A tryptophan on one strand of the target marked this site, flanked by a tyrosine and a phenylalanine, with hydrophobic loops and an arginine making up much of the remaining surface. The target was an MD-2-related lipid-recognition domain-containing protein from fabids, possibly a single domain of it, and the binder was a helical minibinder of 83 residues.

Target sequence: MSDKKADYDVEVKGVEIYPDPIARGQPATFSIAATTGKALSGGKLAIDVSYFGWHIHSETHDLCGETTCPVSVGDFVIAHSQVLPGFTLPVSYSLKMKMFDGNKHELTNITFGFDIGFGSSVADS

Starting design: SSEARREFIRAQLDLADALEQGVEDPREAYEEAVRRMERALRRMIREMEGDEERARRYRRRYRRFMRRFRRLFERYLRRVEAR

Computed backbone of the complex, before any changes:
């Protein structure tokens, strides 16, 4: 992954995933801390997930559904929580996230990993 | 091929299901899953028909994958034993 920041309006500062590892069939929260050099009034997040180098899933989300808009110049957080449908394998996944503004200009492009662990999705019963 | 890929995935799903259901010997179930994944990987590499660069990439991916897969399994065993 390139560290060249001059080409992007948004810089990701960190990614936190809770729980780690994610329990099969349980909710997970992805928190992405970022900073923007320009105000954002809208946009999209494009998500691609791969496993063992094989593409397995794509999603698109409205930026303003994942953070508070308008986003002023400076720090902001993207937070997304969901049960990960179809991700039942207790393995490591690679997630690529691209962020676009309302004019389809690419604001940032990052890749990070998450793990799904072994274990019950239901309390001992 | 599609079949080798499906078997690679199936081995992992079967292990996850067995552990969730409370298999008698979790380590043996893990080792069986590993044997199935290795067989599937060998089939995938044979299907590459001597494309050595692609085969080397897949072997590197598998080594990285197995290190993480083992860590996840060991983490699971520690949780189970702590109960």
């Amino acid at each position: 992954m390139s560290d060249k920041k001059a080409d992007y309006d948004v810089e990701v500062k960190g990614v936190e995933i809770y729980p780690d590892p994610i329990a099969r069939g349980q909710p997970a929260t992805f928190s992405i801390a970022a900073t923007t050099g320009k105000a954002l009034s809208g946009g999209k997040l494009a998500i691609d997930v791969s496993y063992f180098g094989w593409h397995i899933h794509s999603e698109t989300h409205d930026l303003c559904g994942e953070t508070t808009c308008p986003v002023s110049v400076g720090d902001f957080v993207i937070a997304h929580s969901q049960v990960l449908p179809g991700f039942t394998l207790p393995v490591s996944y690679s997630l690529k996230m691209k962020m676009f503004d309302g004019n389809k200009h690419e604001l940032t492009n990052i890749t990070f990993g998450f793990d799904i662990g072994f274990g019950s999705s239901v309390a001992d019963s | 091929s599609s079949e080798a890929r499906r078997e690679f995935i199936r081995a992992q799903l079967d292990l996850a299901d067995a552990l969730e259901q409370g298999v008698e010997d979790p380590r043996e179930a893990y080792e069986e899953a590993v044997r199935r994944m290795e067989r599937a990987l060998r089939r995938m590499i044979r299907e590459m028909e001597g494309d050595e660069e692609r085969a080397r990439r897949y072997r590197r991916r598998y080594r990285r994958f197995m290190r993480r897969f083992r860590r996840l399994f060991e983490r699971y065993l520690r949780r189970v034993e702590a109960r």

Nothing here was measured: the structures and the effects on binding came from a prediction model and are best read as plausible guesses.

## Mutant 1: L15F and Y76K

Together, L15F and Y76K were predicted to impair binding relative to the starting design, the initial running best. Position 15, on helix 1, touched target F118 as either leucine or phenylalanine. On helix 3, Y76 had covered target F118 and G119, whereas lysine reached only F118. Binder R68 gained a salt bridge to target D115. Lysine may have been a poorer partner for the target's ring, but neither replacement was tested alone.

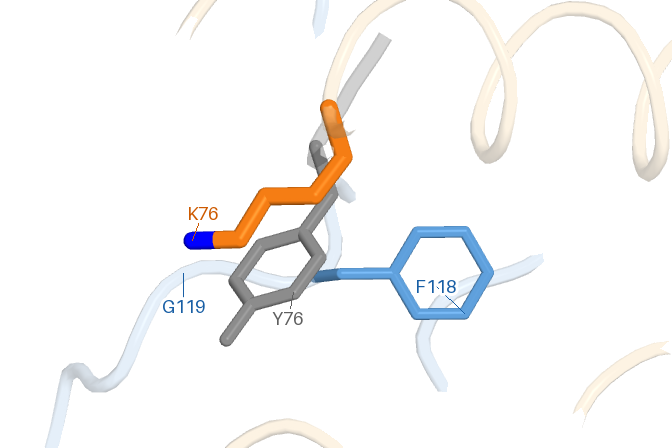
Y76K, with the old side chain in gray, the new one in orange, and target F118 and G119 in blue. In every panel, a dashed line is a polar contact in that particular model; the text follows the consensus of the predictions, so the two can differ.

## Mutant 2: E20F and Y58F

Predicted affinity fell with E20F and Y58F. On helix 1, E20 had formed a salt bridge with target R24, touched S120 and hydrogen bonded to the S121 backbone; phenylalanine only grazed that region. On helix 3, F58 lay against target F52 and W54 but lacked the hydroxyl that had bonded to W54. Binder L72 and R75 also lost contact with target P21. Both replacements removed polar interactions, a plausible source of the decline.

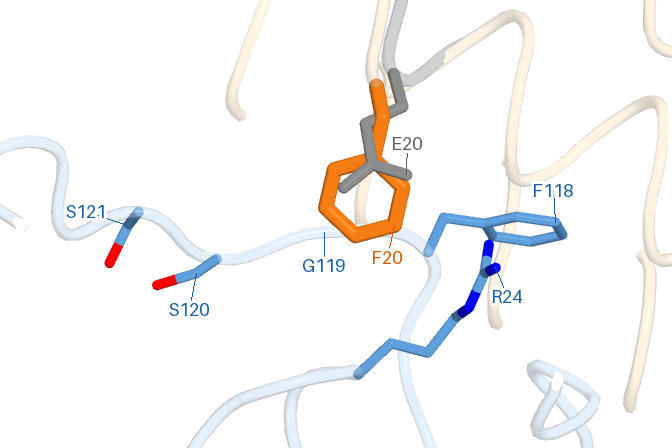
E20F beside target R24 and the stretch from F118 to S121.

## Mutant 3: F8H

F8H came out far behind in the prediction. From helix 1, F8 had nestled among target Y51, F52 and W54. With histidine there, the binder could not be placed reliably, leaving no new contacts to inspect. Since this was the only replacement, the aromatic cluster probably needed the larger, less polar ring.

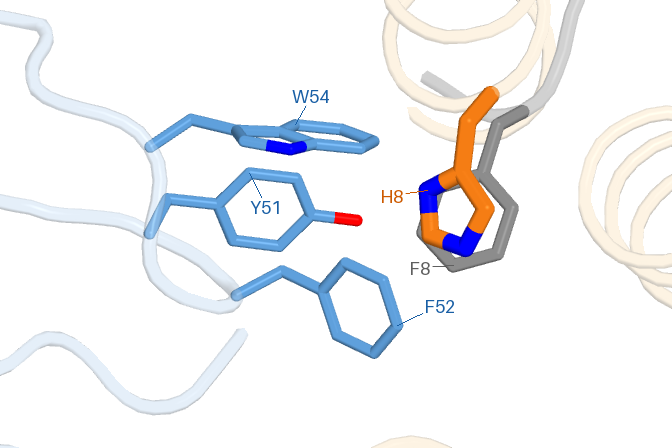
F8H at target Y51, F52 and W54.

## Mutant 4: A16W and E20G

With A16W and E20G, both on helix 1, predicted affinity was lower. A16 had touched target R24 and P90 and made a backbone hydrogen bond to R24; tryptophan leaned on P90 and F118 instead. Glycine gave up the E20 salt bridge and found no lasting partner. Binder L15, F69 and L72 all lost target F118, so the bulky indole may have displaced them, though glycine could also have loosened the helix.

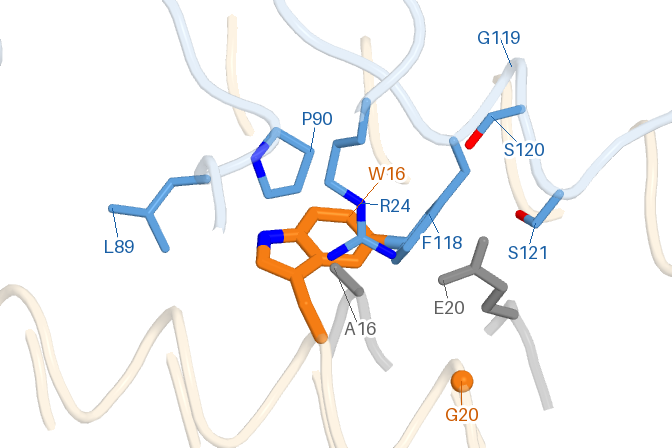
A16W and E20G near target R24, P90 and F118.

## Mutant 5: A16F and M44F

A16F with M44F left predicted affinity about level, and the pair was not kept. F16 lost the backbone hydrogen bond to target R24 but still touched R24 and P90, and extended to G117 and F118. On helix 2, F44 met target W54 as methionine had. Binder L41 gained target F52, while binder F8 and I9 lost target Y51 and binder F65 lost target V91. The gains and losses apparently cancelled.

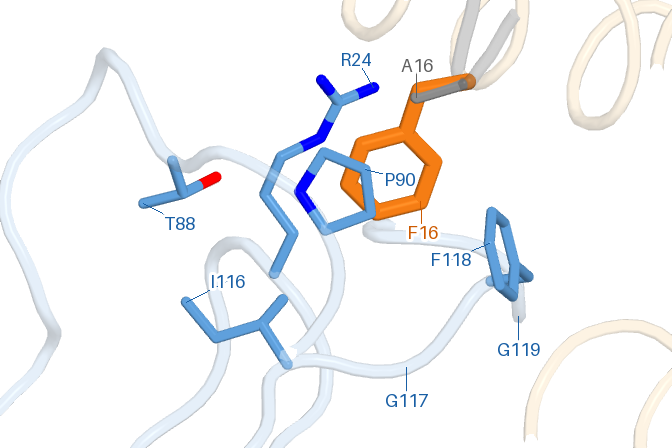
A16F among target R24, P90, G117 and F118.

## Mutant 6: L13F and R68M

The mutant carrying L13F and R68M came out behind in the prediction. On helix 1, L13 had touched target L89, and phenylalanine spread over F87 and T88 as well. On helix 3, R68 had rested against target S92, while methionine only brushed S92 and D115. Those polar neighbors may have suited arginine better, or the added bulk at 13 may have been unwelcome.

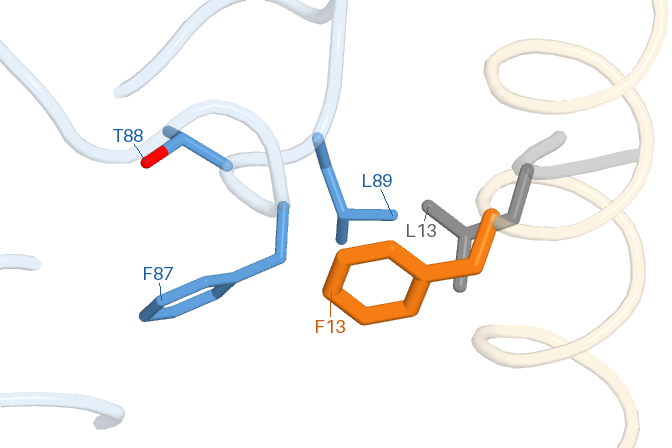
L13F alongside target F87, T88 and L89.

## Mutant 7: L19W and Y76M

L19W and Y76M made little difference to predicted binding and were not carried forward. W19, on helix 1, kept leucine's contact with target F118, and M76 held F118 while trading G119 for G117. Elsewhere, binder Q12, E20 and R68 gained contacts, and F65, L72 and R75 lost some. Target F118 seemed to tolerate these other hydrophobic partners without a net benefit.

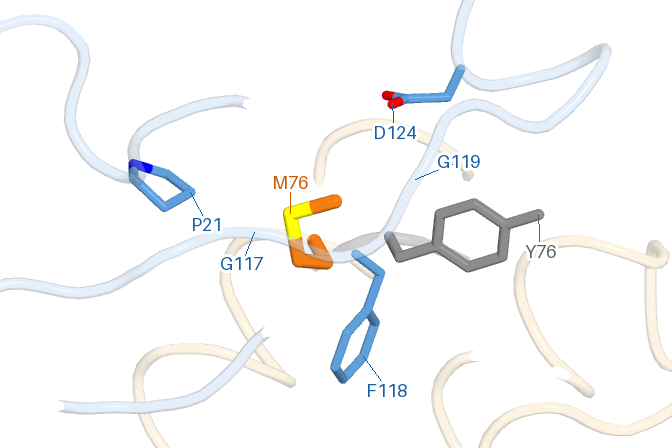
Y76M near target G117, F118 and G119.

## Mutant 8: R68N and Y76I

Predicted affinity fell steeply after R68N and Y76I. The original helix 3 residues had reached target S92 and the F118 and G119 pair, respectively, but the mutant gave no trustworthy complex. Asparagine is a poor helix former, and branched isoleucine has less reach than tyrosine, so either could have contributed.

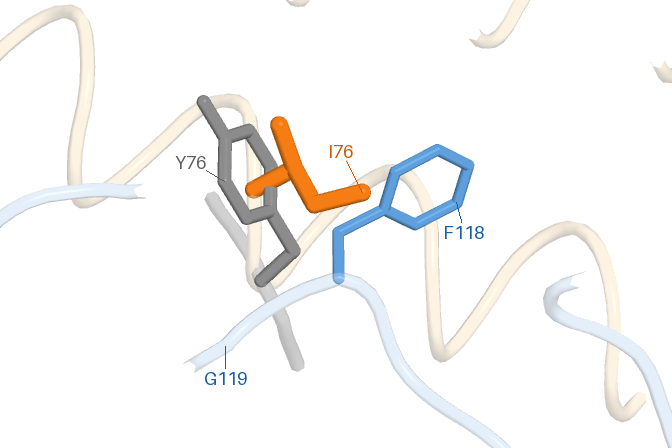
Y76I with target F118 and G119.

## Mutant 9: E20V and Y58W

E20V plus Y58W was predicted to impair binding severely, and no dependable bound arrangement emerged. Valine could not reproduce the salt bridge from E20 to target R24. Tryptophan removed the hydroxyl that Y58 had offered target W54 and may have crowded target F52. As in mutant 2, the effects of these positions could not be separated.

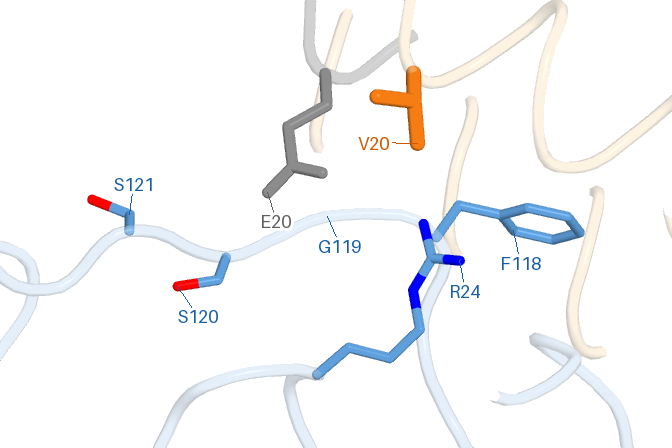
E20V with target R24, S120 and S121.

## Mutant 10: R5I and R61Q

R5I and R61Q lowered predicted affinity. Isoleucine, on helix 1, still touched target W54. Glutamine, on helix 3, preserved both arginine's contact with target F52 and its hydrogen bond to that residue's backbone. Binder I9 lost target W54, and binder R75 gained a hydrogen bond to the backbone of target D20. These small shifts did not clearly explain the result.

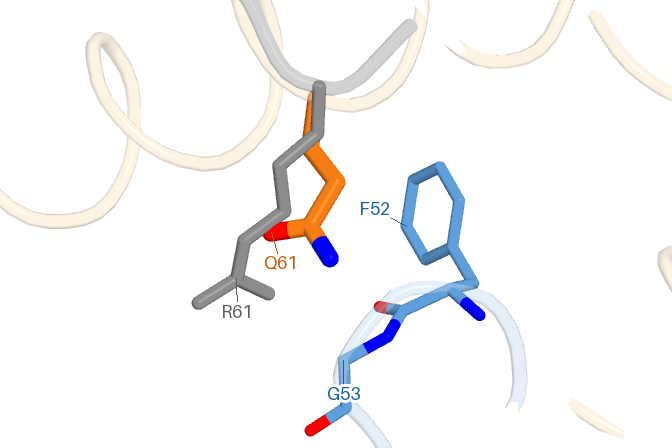
R61Q beside target F52 and G53.

## Mutant 11: R61I

On its own, R61I came out behind in the prediction. Isoleucine stayed against target F52 but could not hydrogen bond to its backbone. That bond may have mattered, although mutant 10 had retained it and still declined, so arginine's length or charge may also have counted.

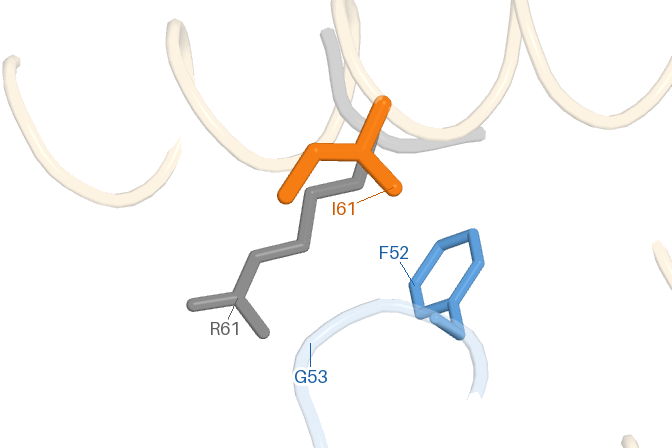
R61I facing target F52 and G53.

## Mutant 12: R61F and R75Q

Predicted affinity was lower with R61F and R75Q. F61 lay over target F52 and G53 without the backbone hydrogen bond. Farther along helix 3, glutamine only skimmed target P21, which R75 had contacted fully. The result fitted a preference for arginine at 61, though the shorter side chain at 75 could have shared the cost.

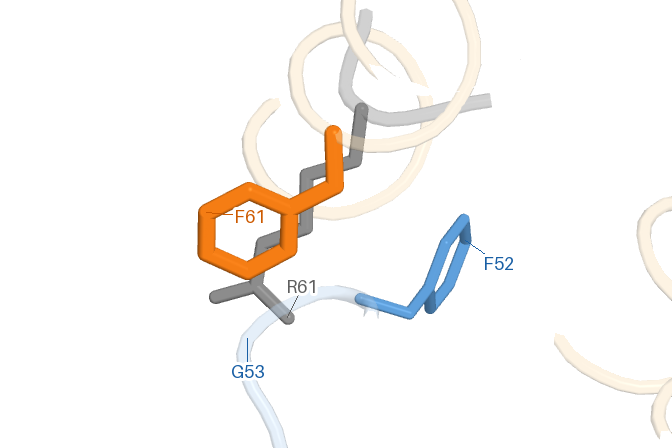
R61F next to target F52 and G53.

## Mutant 13: R5K and L13A

R5K and L13A were predicted to improve binding, and this mutant became the running best. Lysine kept arginine's positive charge and its contact with target W54, while alanine nearly let go of target L89. Binder Q12 gained target V91, and binder R68 gained a hydrogen bond to target S92 and a salt bridge to D115. Less bulk on helix 1 may have let the binder settle differently, but neither replacement could be credited alone.

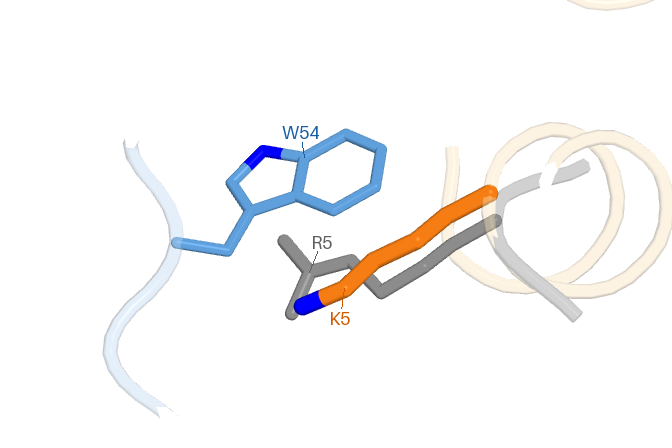
R5K against target W54.

## Mutant 14: E20D and Y76W

With E20D and Y76W, predicted affinity rose, and both replacements joined the running best. Binder D20 kept the salt bridge to target R24, and W76 met target F118 as tyrosine had. The unchanged partners did not explain the gain. A shorter acid might have lost less freedom on binding, or the broader ring might have covered F118 better.

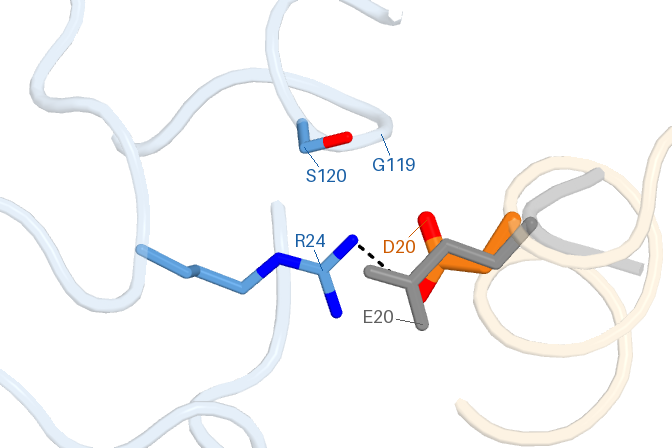
E20D near target R24, G119 and S120.

## Mutant 15: K5F and R75H

K5F with R75H came out far behind the running best in the prediction. F5 reached target Y51 in addition to W54, but binder F8, I9 and M44 all lost W54. H75 still touched target P21 but lacked arginine's hydrogen bond to the backbone of target D20. The new ring at 5 may have disrupted the packing around W54, perhaps compounded by that lost bond.

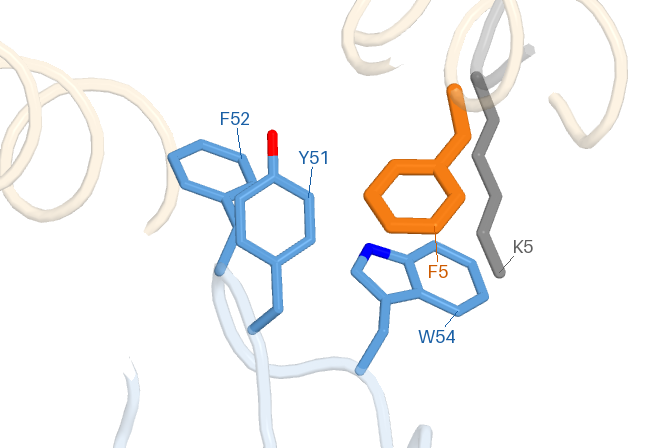
K5F at target Y51, F52 and W54.

## Mutant 16: I9M

Predicted affinity was essentially unchanged by I9M, so isoleucine stayed. This helix 1 residue had touched target Y51 and W54, whereas methionine touched Y51 and L89. Exchanging one hydrophobic neighbor for another appeared to be an even trade.

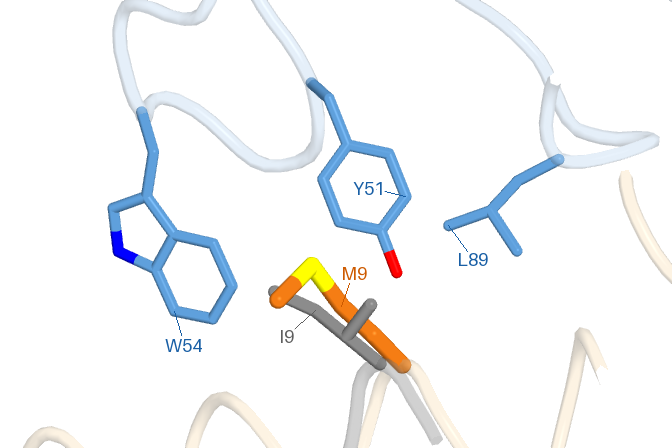
I9M among target Y51, W54 and L89.

## Mutant 17: Q12V

Q12V came out ahead in the prediction and was kept. From helix 1, glutamine had hydrogen bonded to target Y51 and touched Y51 and V91; valine sat against L89 and P90 instead. Binder F8, I9 and F65 also lost target Y51. A compact nonpolar side chain on the hydrophobic loop presumably outweighed the Y51 interactions.

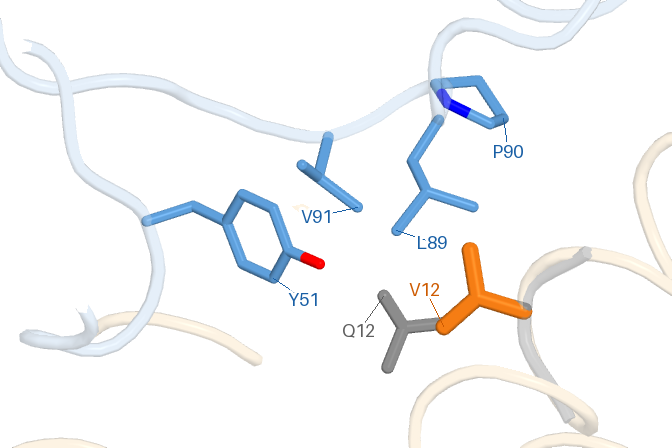
Q12V with target Y51, L89, P90 and V91.

## The final design

Mutant 17 was the overall best. It carried R5K, Q12V, L13A, E20D and Y76W, and its predicted affinity was far higher than that of the starting design, with a confidently modelled interface.

Final sequence: SSEAKREFIRAVADLADALDQGVEDPREAYEEAVRRMERALRRMIREMEGDEERARRYRRRYRRFMRRFRRLFERWLRRVEAR

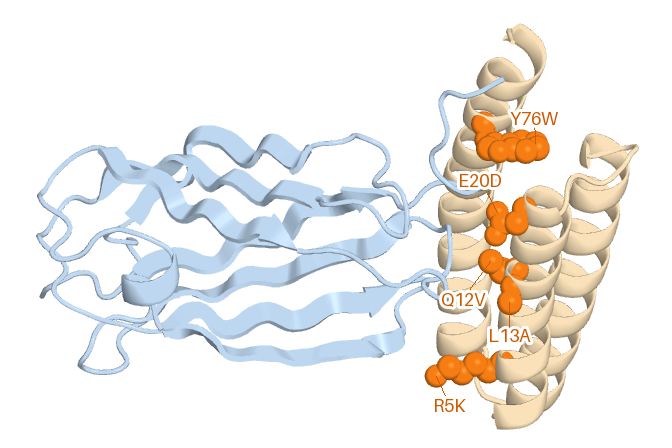
The whole final complex, with the target in pale blue, the binder in pale orange and the side chains that differ from the start as orange spheres.

## What the predictions favored

Around target F52 and W54, the predictions favored hydrophobic packing from binder F8, I9, M44, Y58, Y62 and F65, with Y58 also hydrogen bonding to W54. Long, positively charged side chains, K5 and R61, suited the borders of this patch. Single replacements gave the clearest support to phenylalanine at 8 and arginine at 61.

The target loop from L89 to V91 suited compact valine at binder position 12, with A16, F65, F69 and L72 alongside. Target F118 was surrounded by binder L15, L19, F69, L72, F73 and W76, all aliphatic or aromatic. The polar residues were best served by an acid at binder 20 for target R24, arginine at 68 near target S92, and arginine at 75 near target D20 and P21. Support for binder K5, A13, D20 and W76 came only from paired replacements.

The predictions argued against histidine at 8 and isoleucine at 61. With less certainty, because the replacements came in pairs, they also disfavored removing the acid at 20, replacing arginine at 68 or 75, putting lysine or isoleucine at 76, and placing a hydrophobic residue at 5, which coincided with other binder residues losing their hold on target W54.